# Mutating a helical minibinder against a phage protein

The starting design is a 77-residue minibinder that lays two helices against its target, a phage protein. All structures here are generated by a model, and every effect on binding is predicted from them, not measured.

Target sequence: MQFKEIENPRGTMIQIDGHPFVFAPLSLGAVEKLLPALQGFQPNDVGTVIDVAHKSLKRNYPEISRDDVADLIYMDQLEEVMGAVMAVSGLKNKEAQEGGSGE

Starting design: SEEEKEARHKAFDEMAEEKLQKQKKGLHKQAAIVDEQFKNGEISEKEYIKRKNKIYLLIVLKFFQSALSIMEFLANN

Modelled complex:
């Protein structure tokens, strides 16, 4: 599935189905709108996960729909995707497993 | 002072990251147990997928909880 990418996309690149997608930092407006859903999140709420990913991707892929994102991301990629979105948005430190050697 | 503010923010960020990593490590261990159960034939493929998906969403929960604690800290500091 192809989506028009903006010039000079910003964020963290993740390969999905062999295609690179750049997940942008969440805007302050996106964070404000997501806040109630994050506060009420239950671990069966796939919809909130889709909403977070969509608000990130839409900044680099303005034509991507929520339904497109729901069809794009696999359950076993959720840690990588959510971790990347939160890290690039300044809502967690960068994952220490490979890049956090203490230097 | 500006130095004190930076030190508080750094200390909070490090504490939040340590908590998140500890919680993720526990969930990754649970995932490894589920993988081994499936490998050993102790659960069906349907049950394996169900348990793994629950763990994936529990990890997402930990990311959201960490993000919320950071947002609350920034609003108050």

The binder's second helix supplies most of the interface. Its Leu57, Val60 and Phe64 rest on a hydrophobic target surface that includes Leu38, Phe41, Pro43, Met75, Leu78 and Met82. Further along, binder Ala67, Ile70 and Met71 gather around target Leu91, in a loop. The first helix adds polar contacts, including a salt bridge from Lys24 and a hydrogen bond from His28, both to target Glu79.

Each variant is made from, and compared with, the baseline, meaning the best design so far.

## Leucine 74 to arginine

The predicted affinity of the leucine 74 to arginine variant comes out far ahead of the starting design's. Leu74, near the end of the binder's second helix, has no consistent partner on the target. Arginine, longer and rich in hydrogen-bond donors, bonds to the backbone of target Gly90. This added link to the loop probably explains the gain, even though binder Met71 loses touch with target Val31. The variant becomes the baseline, and Arg74 is carried forward.

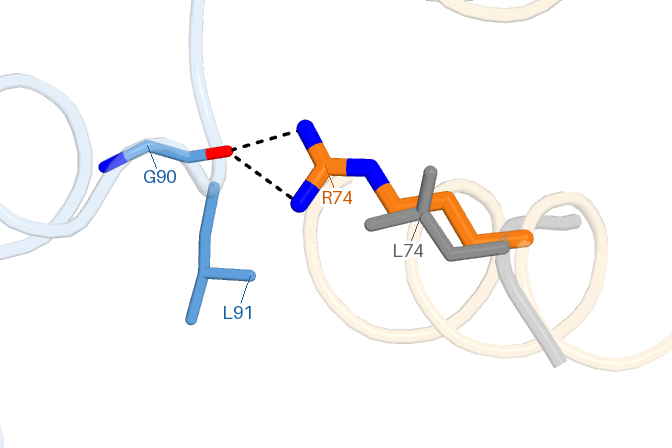
Leucine 74 to arginine beside target Gly90 and Leu91, with the old side chain in gray, the new one in orange and target residues in blue. Each close-up shows one of several predicted models, with close polar atoms joined by dashes; a bond that most other predictions lack is treated as absent in the text.

## Methionine 71 to alanine

Carrying methionine 71 to alanine, the binder is predicted to be severely impaired relative to the baseline. Met71, on the second helix, spans target Leu35 and Leu91, whereas alanine only grazes Leu91. Binder Ala67 picks up target Met86, but binder Lys24 loses a salt bridge to target Glu95. A single methyl group seems too small to fill the space between the two leucines.

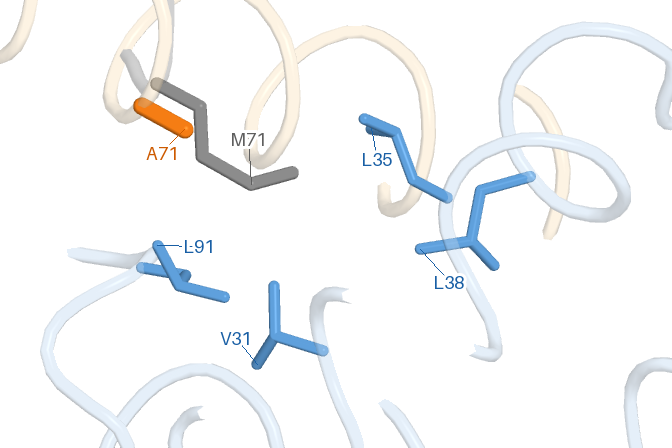
Methionine 71 to alanine, with target Val31, Leu35, Leu38 and Leu91.

## Phenylalanine 64 to leucine

Phenylalanine 64 to leucine versus the baseline: much weaker predicted binding. Binder Phe64 sits at the center of the interface, among target Leu38, Phe41, Thr48, Val52, Met82 and Met86. The variant cannot be placed reliably on the target, so its contacts are unknown. Leucine is hydrophobic too, which suggests that the pocket depends on the ring's size or flat shape.

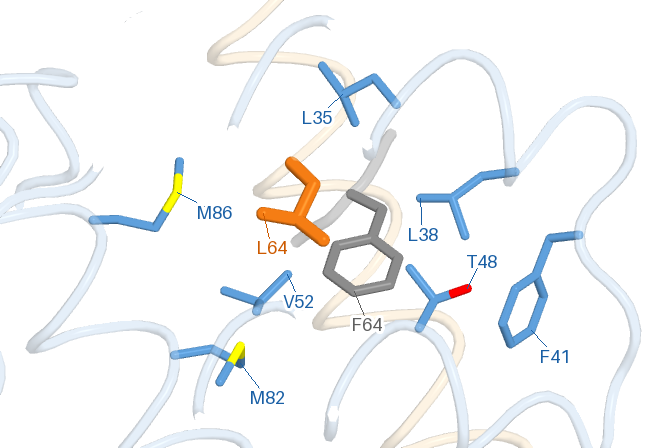
Phenylalanine 64 to leucine, with target residues including Leu38, Phe41, Met82 and Met86.

## Asparagine 53 to threonine

In the model, asparagine 53 to threonine renders the binder far less sticky toward the target. Asn53 lies against target Met75, at one end of the second helix's binding face. With threonine, no dependable binding arrangement emerges. Threonine branches at its beta carbon, next to the backbone, and may sit poorly in this part of the helix, but the one original contact hardly explains so large a loss.

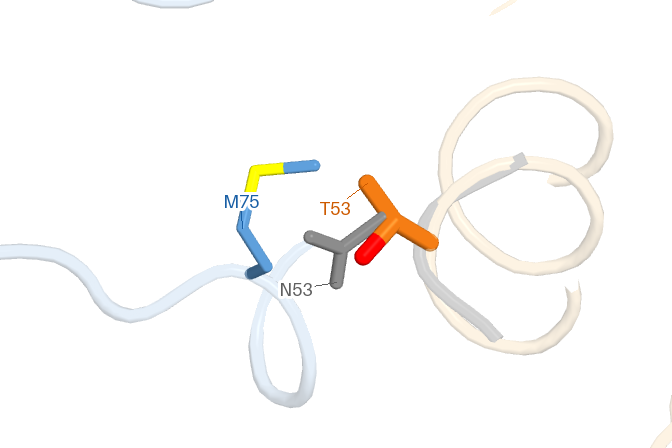
Asparagine 53 to threonine near target Met75, with the variant laid onto the baseline's pose.

## Leucine 20 to isoleucine

For leucine 20 to isoleucine, the computed binding verdict is strongly unfavorable. Leu20, on the first helix, leans against target Lys92. The variant docks differently, with Ile20 meeting target Phe41 instead. The two side chains are isomers, so shape is a likelier cause than hydrophobicity: moving the branch may spoil the fit against the lysine's hydrocarbon stem.

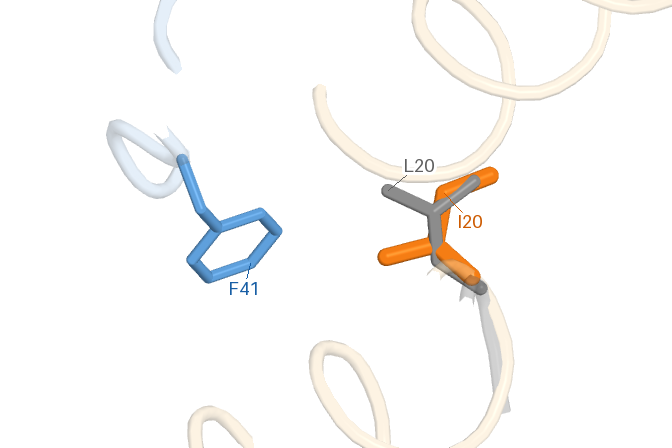
Leucine 20 to isoleucine near target Phe41, with the baseline binder laid onto the new pose.

## Glutamate 17 to lysine

Set against the baseline, the modelled affinity of the glutamate 17 to lysine variant falls far behind. Glu17, on the first helix, forms a salt bridge with target Lys92 and a hydrogen bond to the backbone of target Asn93, although it also lies near the target's like-charged Glu95. With lysine, the binder shifts to another arrangement, where residue 17 touches target Phe41. Reversing the charge plausibly turns the attraction to Lys92 into repulsion.

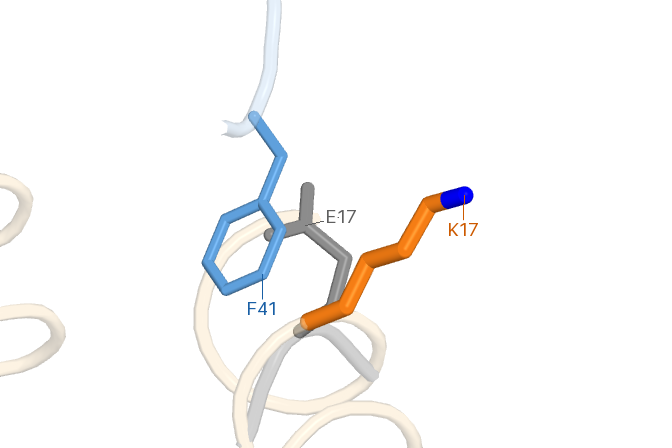
Glutamate 17 to lysine near target Phe41, with the baseline binder superimposed on the new pose.

## Histidine 28 to tyrosine

With histidine 28 to tyrosine, the binder is expected to bind much more poorly than the baseline. His28, on the first helix, touches target Glu79 and hydrogen-bonds to it. The variant sits differently, and Tyr28 merely brushes target Leu35. Tyrosine can also donate a hydrogen bond, but its hydroxyl lies farther from the backbone and may overshoot the glutamate.

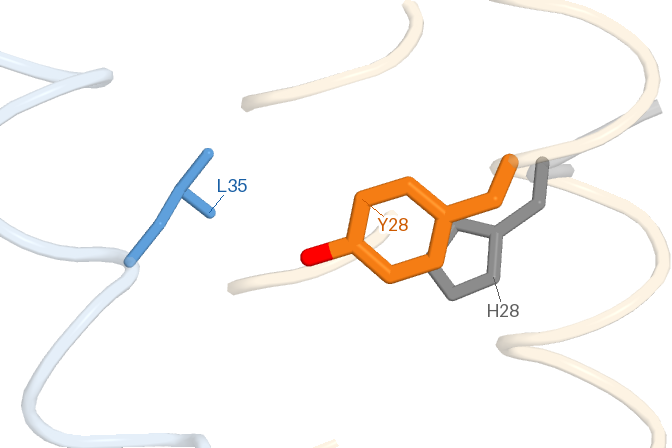
Histidine 28 to tyrosine near target Leu35, with the baseline binder overlaid on the new pose.

## Isoleucine 70 to methionine

Isoleucine 70 to methionine versus the baseline: far weaker, by prediction. Ile70, on the second helix, is one of the binder residues surrounding target Leu91. The methionine variant yields no trustworthy placement, leaving no new contacts to compare. A compact, branched side chain may support this loop better than a long, flexible one.

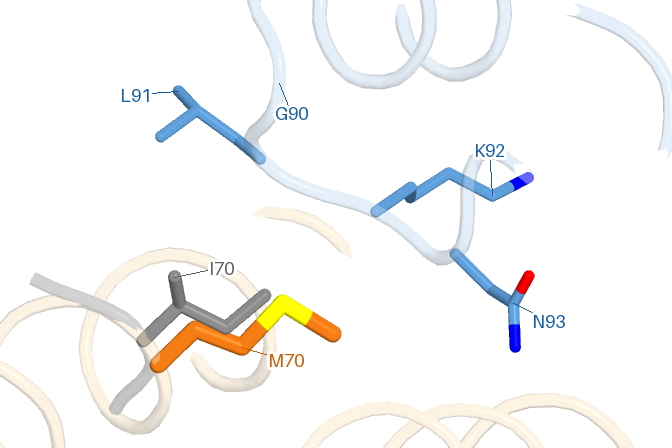
Isoleucine 70 to methionine, with target Gly90, Leu91, Lys92 and Asn93.

## Leucine 58 to tryptophan

As computed, leucine 58 to tryptophan greatly loosens the binder's hold on the target. Both side chains reach from the second helix to target Pro43, and the losses appear on the first helix. Binder Glu17 gives up its hydrogen bond to the backbone of target Asn93, while target Glu95 loses a hydrogen bond from binder Gln21 and a salt bridge from binder Lys24. The bulky indole may nudge the whole binder enough to break these distant links.

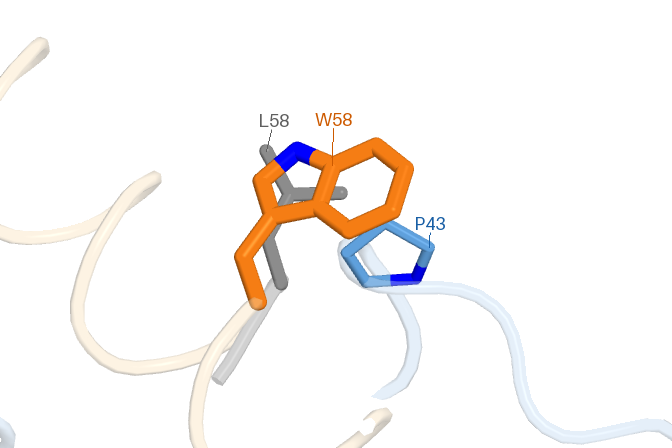
Leucine 58 to tryptophan beside target Pro43.

## Phenylalanine 64 to methionine

Looking at phenylalanine 64 to methionine, the predicted effect on binding is highly unfavorable. Methionine keeps target Leu38, Phe41, Thr48 and Met82 and adds Val49, but no longer reaches Val52 or Met86. Nearby, binder Val60 trades target Phe41 for Val49, and binder Met71 picks up target Val31. Since leucine also fares badly here, the pocket appears to prefer a broad aromatic ring to a slimmer aliphatic chain.

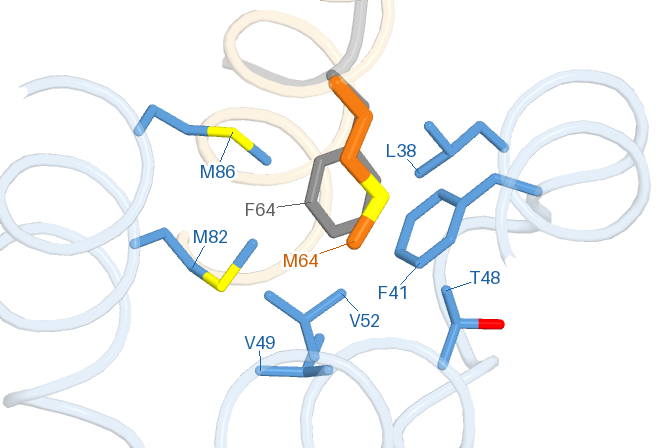
Phenylalanine 64 to methionine, with target Leu38, Phe41, Thr48, Val49, Val52, Met82 and Met86.

## Isoleucine 70 to leucine

The computed affinity of the isoleucine 70 to leucine variant comes out behind the baseline's. Leucine still meets target Leu91, but binder Phe63 loses contact with target Met82. The penalty is smaller than with methionine. Both replacements lack isoleucine's beta branch, so that particular shape may help seat the second helix.

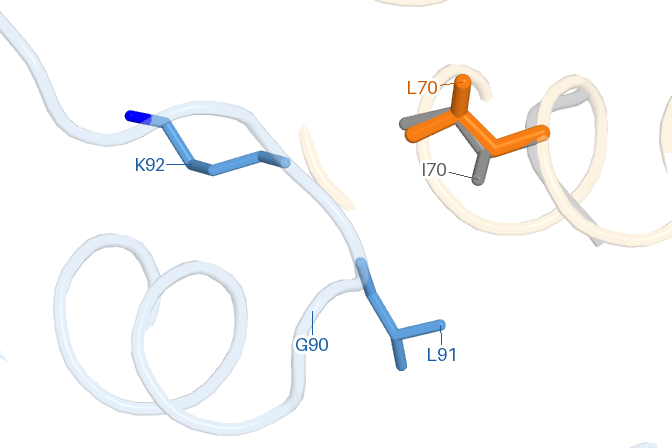
Isoleucine 70 to leucine, with target Gly90, Leu91 and Lys92.

## Lysine 24 to threonine

Carrying lysine 24 to threonine, the binder is heavily impaired in predicted binding. In the baseline, Lys24 extends from the first helix to form salt bridges with target Glu79 and Glu95. The variant's position on the target is uncertain. Threonine is short and uncharged and cannot make either bridge, which is the likely source of the loss.

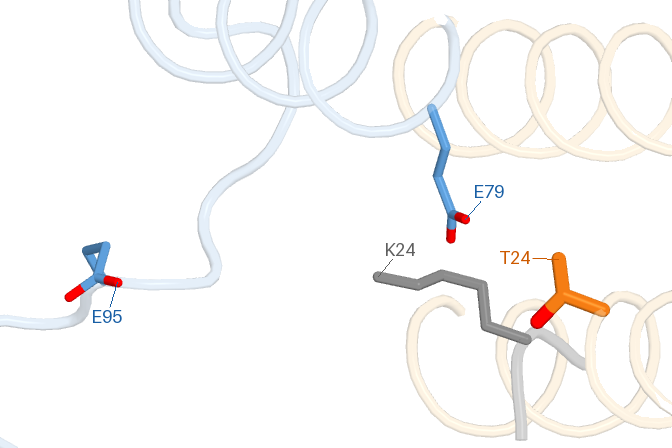
Lysine 24 to threonine, with target Glu79 and Glu95.

## Asparagine 53 to valine

Asparagine 53 to valine versus the baseline: much weaker in the model. The binder docks another way, with residue 53 leaving target Met75 for target Val31 and Leu35. Polar threonine and nonpolar valine both do badly here. Their shared beta branch could be responsible, as could the loss of asparagine's amide, and these variants do not separate the two.

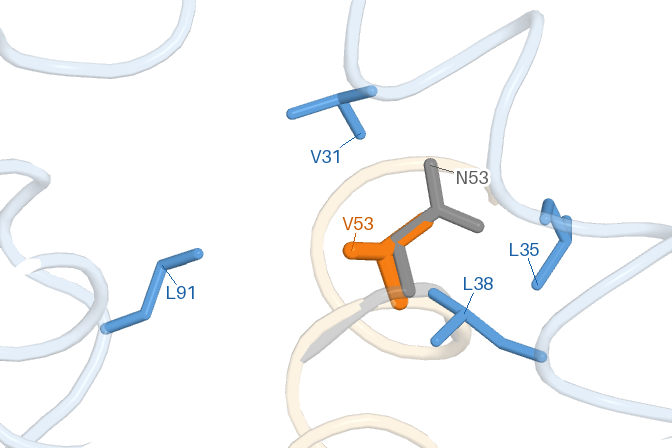
Asparagine 53 to valine near target Val31, Leu35, Leu38 and Leu91, with the baseline binder laid onto the new pose.

## Lysine 54 to tyrosine

Lysine 54 to tyrosine is predicted to make the binder stickier toward the target. Lys54, on the second helix, makes no lasting contact across the interface. Tyrosine settles against target Pro43, joining binder Leu57 and Leu58. Aromatic rings often stack well on proline, and this extension of the contact surface probably accounts for the gain. The baseline now carries Tyr54 along with Arg74.

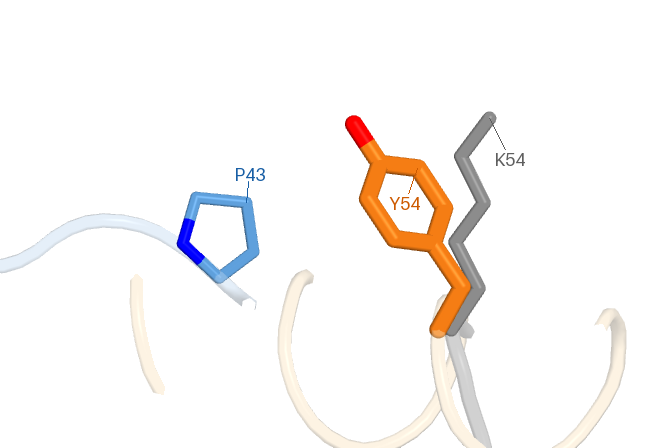
Lysine 54 to tyrosine beside target Pro43.

## Leucine 61 to methionine

For leucine 61 to methionine, the modelled binding verdict is about neutral. Either side chain rests against target Phe41 from the second helix. The two are similar in size and hydrophobicity, which seems to be enough for this contact. The baseline keeps Leu61.

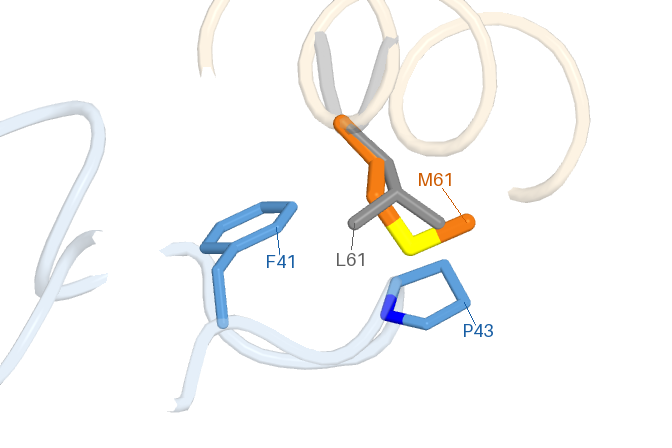
Leucine 61 to methionine, with target Phe41 and Pro43.

## Phenylalanine 63 to isoleucine

The predicted affinity of the phenylalanine 63 to isoleucine variant comes out ahead of the baseline's. Phe63, on the second helix, touches target Glu79, Met82, Gly83 and Lys92. Isoleucine keeps the first three and exchanges Lys92 for Met86. Binder Ala67 also gains target Met86, and binder Met71 gains target Leu35. The smaller side chain may let the helix settle more closely onto the hydrophobic surface. Ile63 is kept.

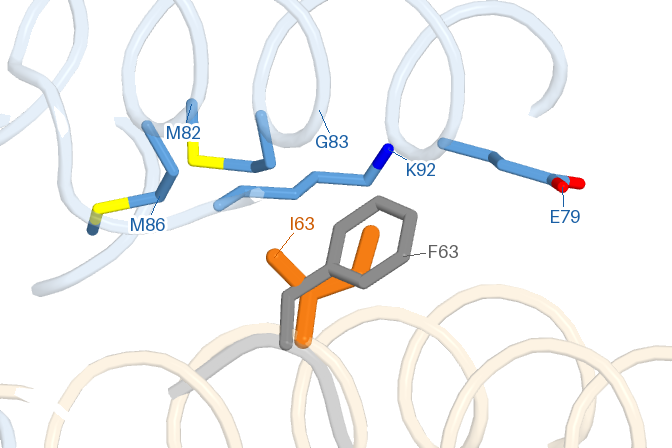
Phenylalanine 63 to isoleucine, with target Glu79, Met82, Gly83, Met86 and Lys92.

## The resulting design

The best design overall combines leucine 74 to arginine, lysine 54 to tyrosine and phenylalanine 63 to isoleucine. It is predicted to bind far better than the starting design, and its interface is modelled with confidence.

Final design: SEEEKEARHKAFDEMAEEKLQKQKKGLHKQAAIVDEQFKNGEISEKEYIKRKNYIYLLIVLKIFQSALSIMEFRANN

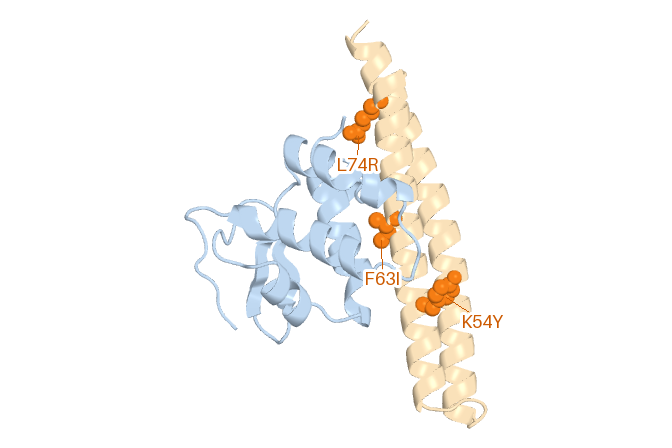
The whole final complex, with the target in pale blue, the binder in pale orange and the mutated side chains Tyr54, Ile63 and Arg74 as orange spheres.

## What this target wants from a binder

The predictions favor a helix with a closely fitted hydrophobic face, centered on binder Phe64 in the pocket lined by target Leu38, Phe41, Met82 and Met86. Binder Leu57 and Val60 extend this core, though neither is varied here. On the same helix, isoleucine is preferred to phenylalanine at 63, and either leucine or methionine serves at 61. Target Leu91 is best matched by binder Ile70 and a long side chain such as methionine at 71.

At the ends of this face, the predictions favor binder Asn53 beside target Met75, Tyr54 against target Pro43, and Arg74 reaching the backbone of target Gly90. On the first helix they favor complementary charge and shape, with Glu17 and Leu20 at target Lys92, and Lys24 and His28 at target Glu79.

The binder changes they disfavor are removing the ring at 64, truncating 71, putting a bulky tryptophan at 58 or tyrosine at 28, reversing the charge at 17 and removing it at 24. Even modest changes of shape, such as adding a beta branch at 20 or 53 or taking it away at 70, are expected to weaken binding.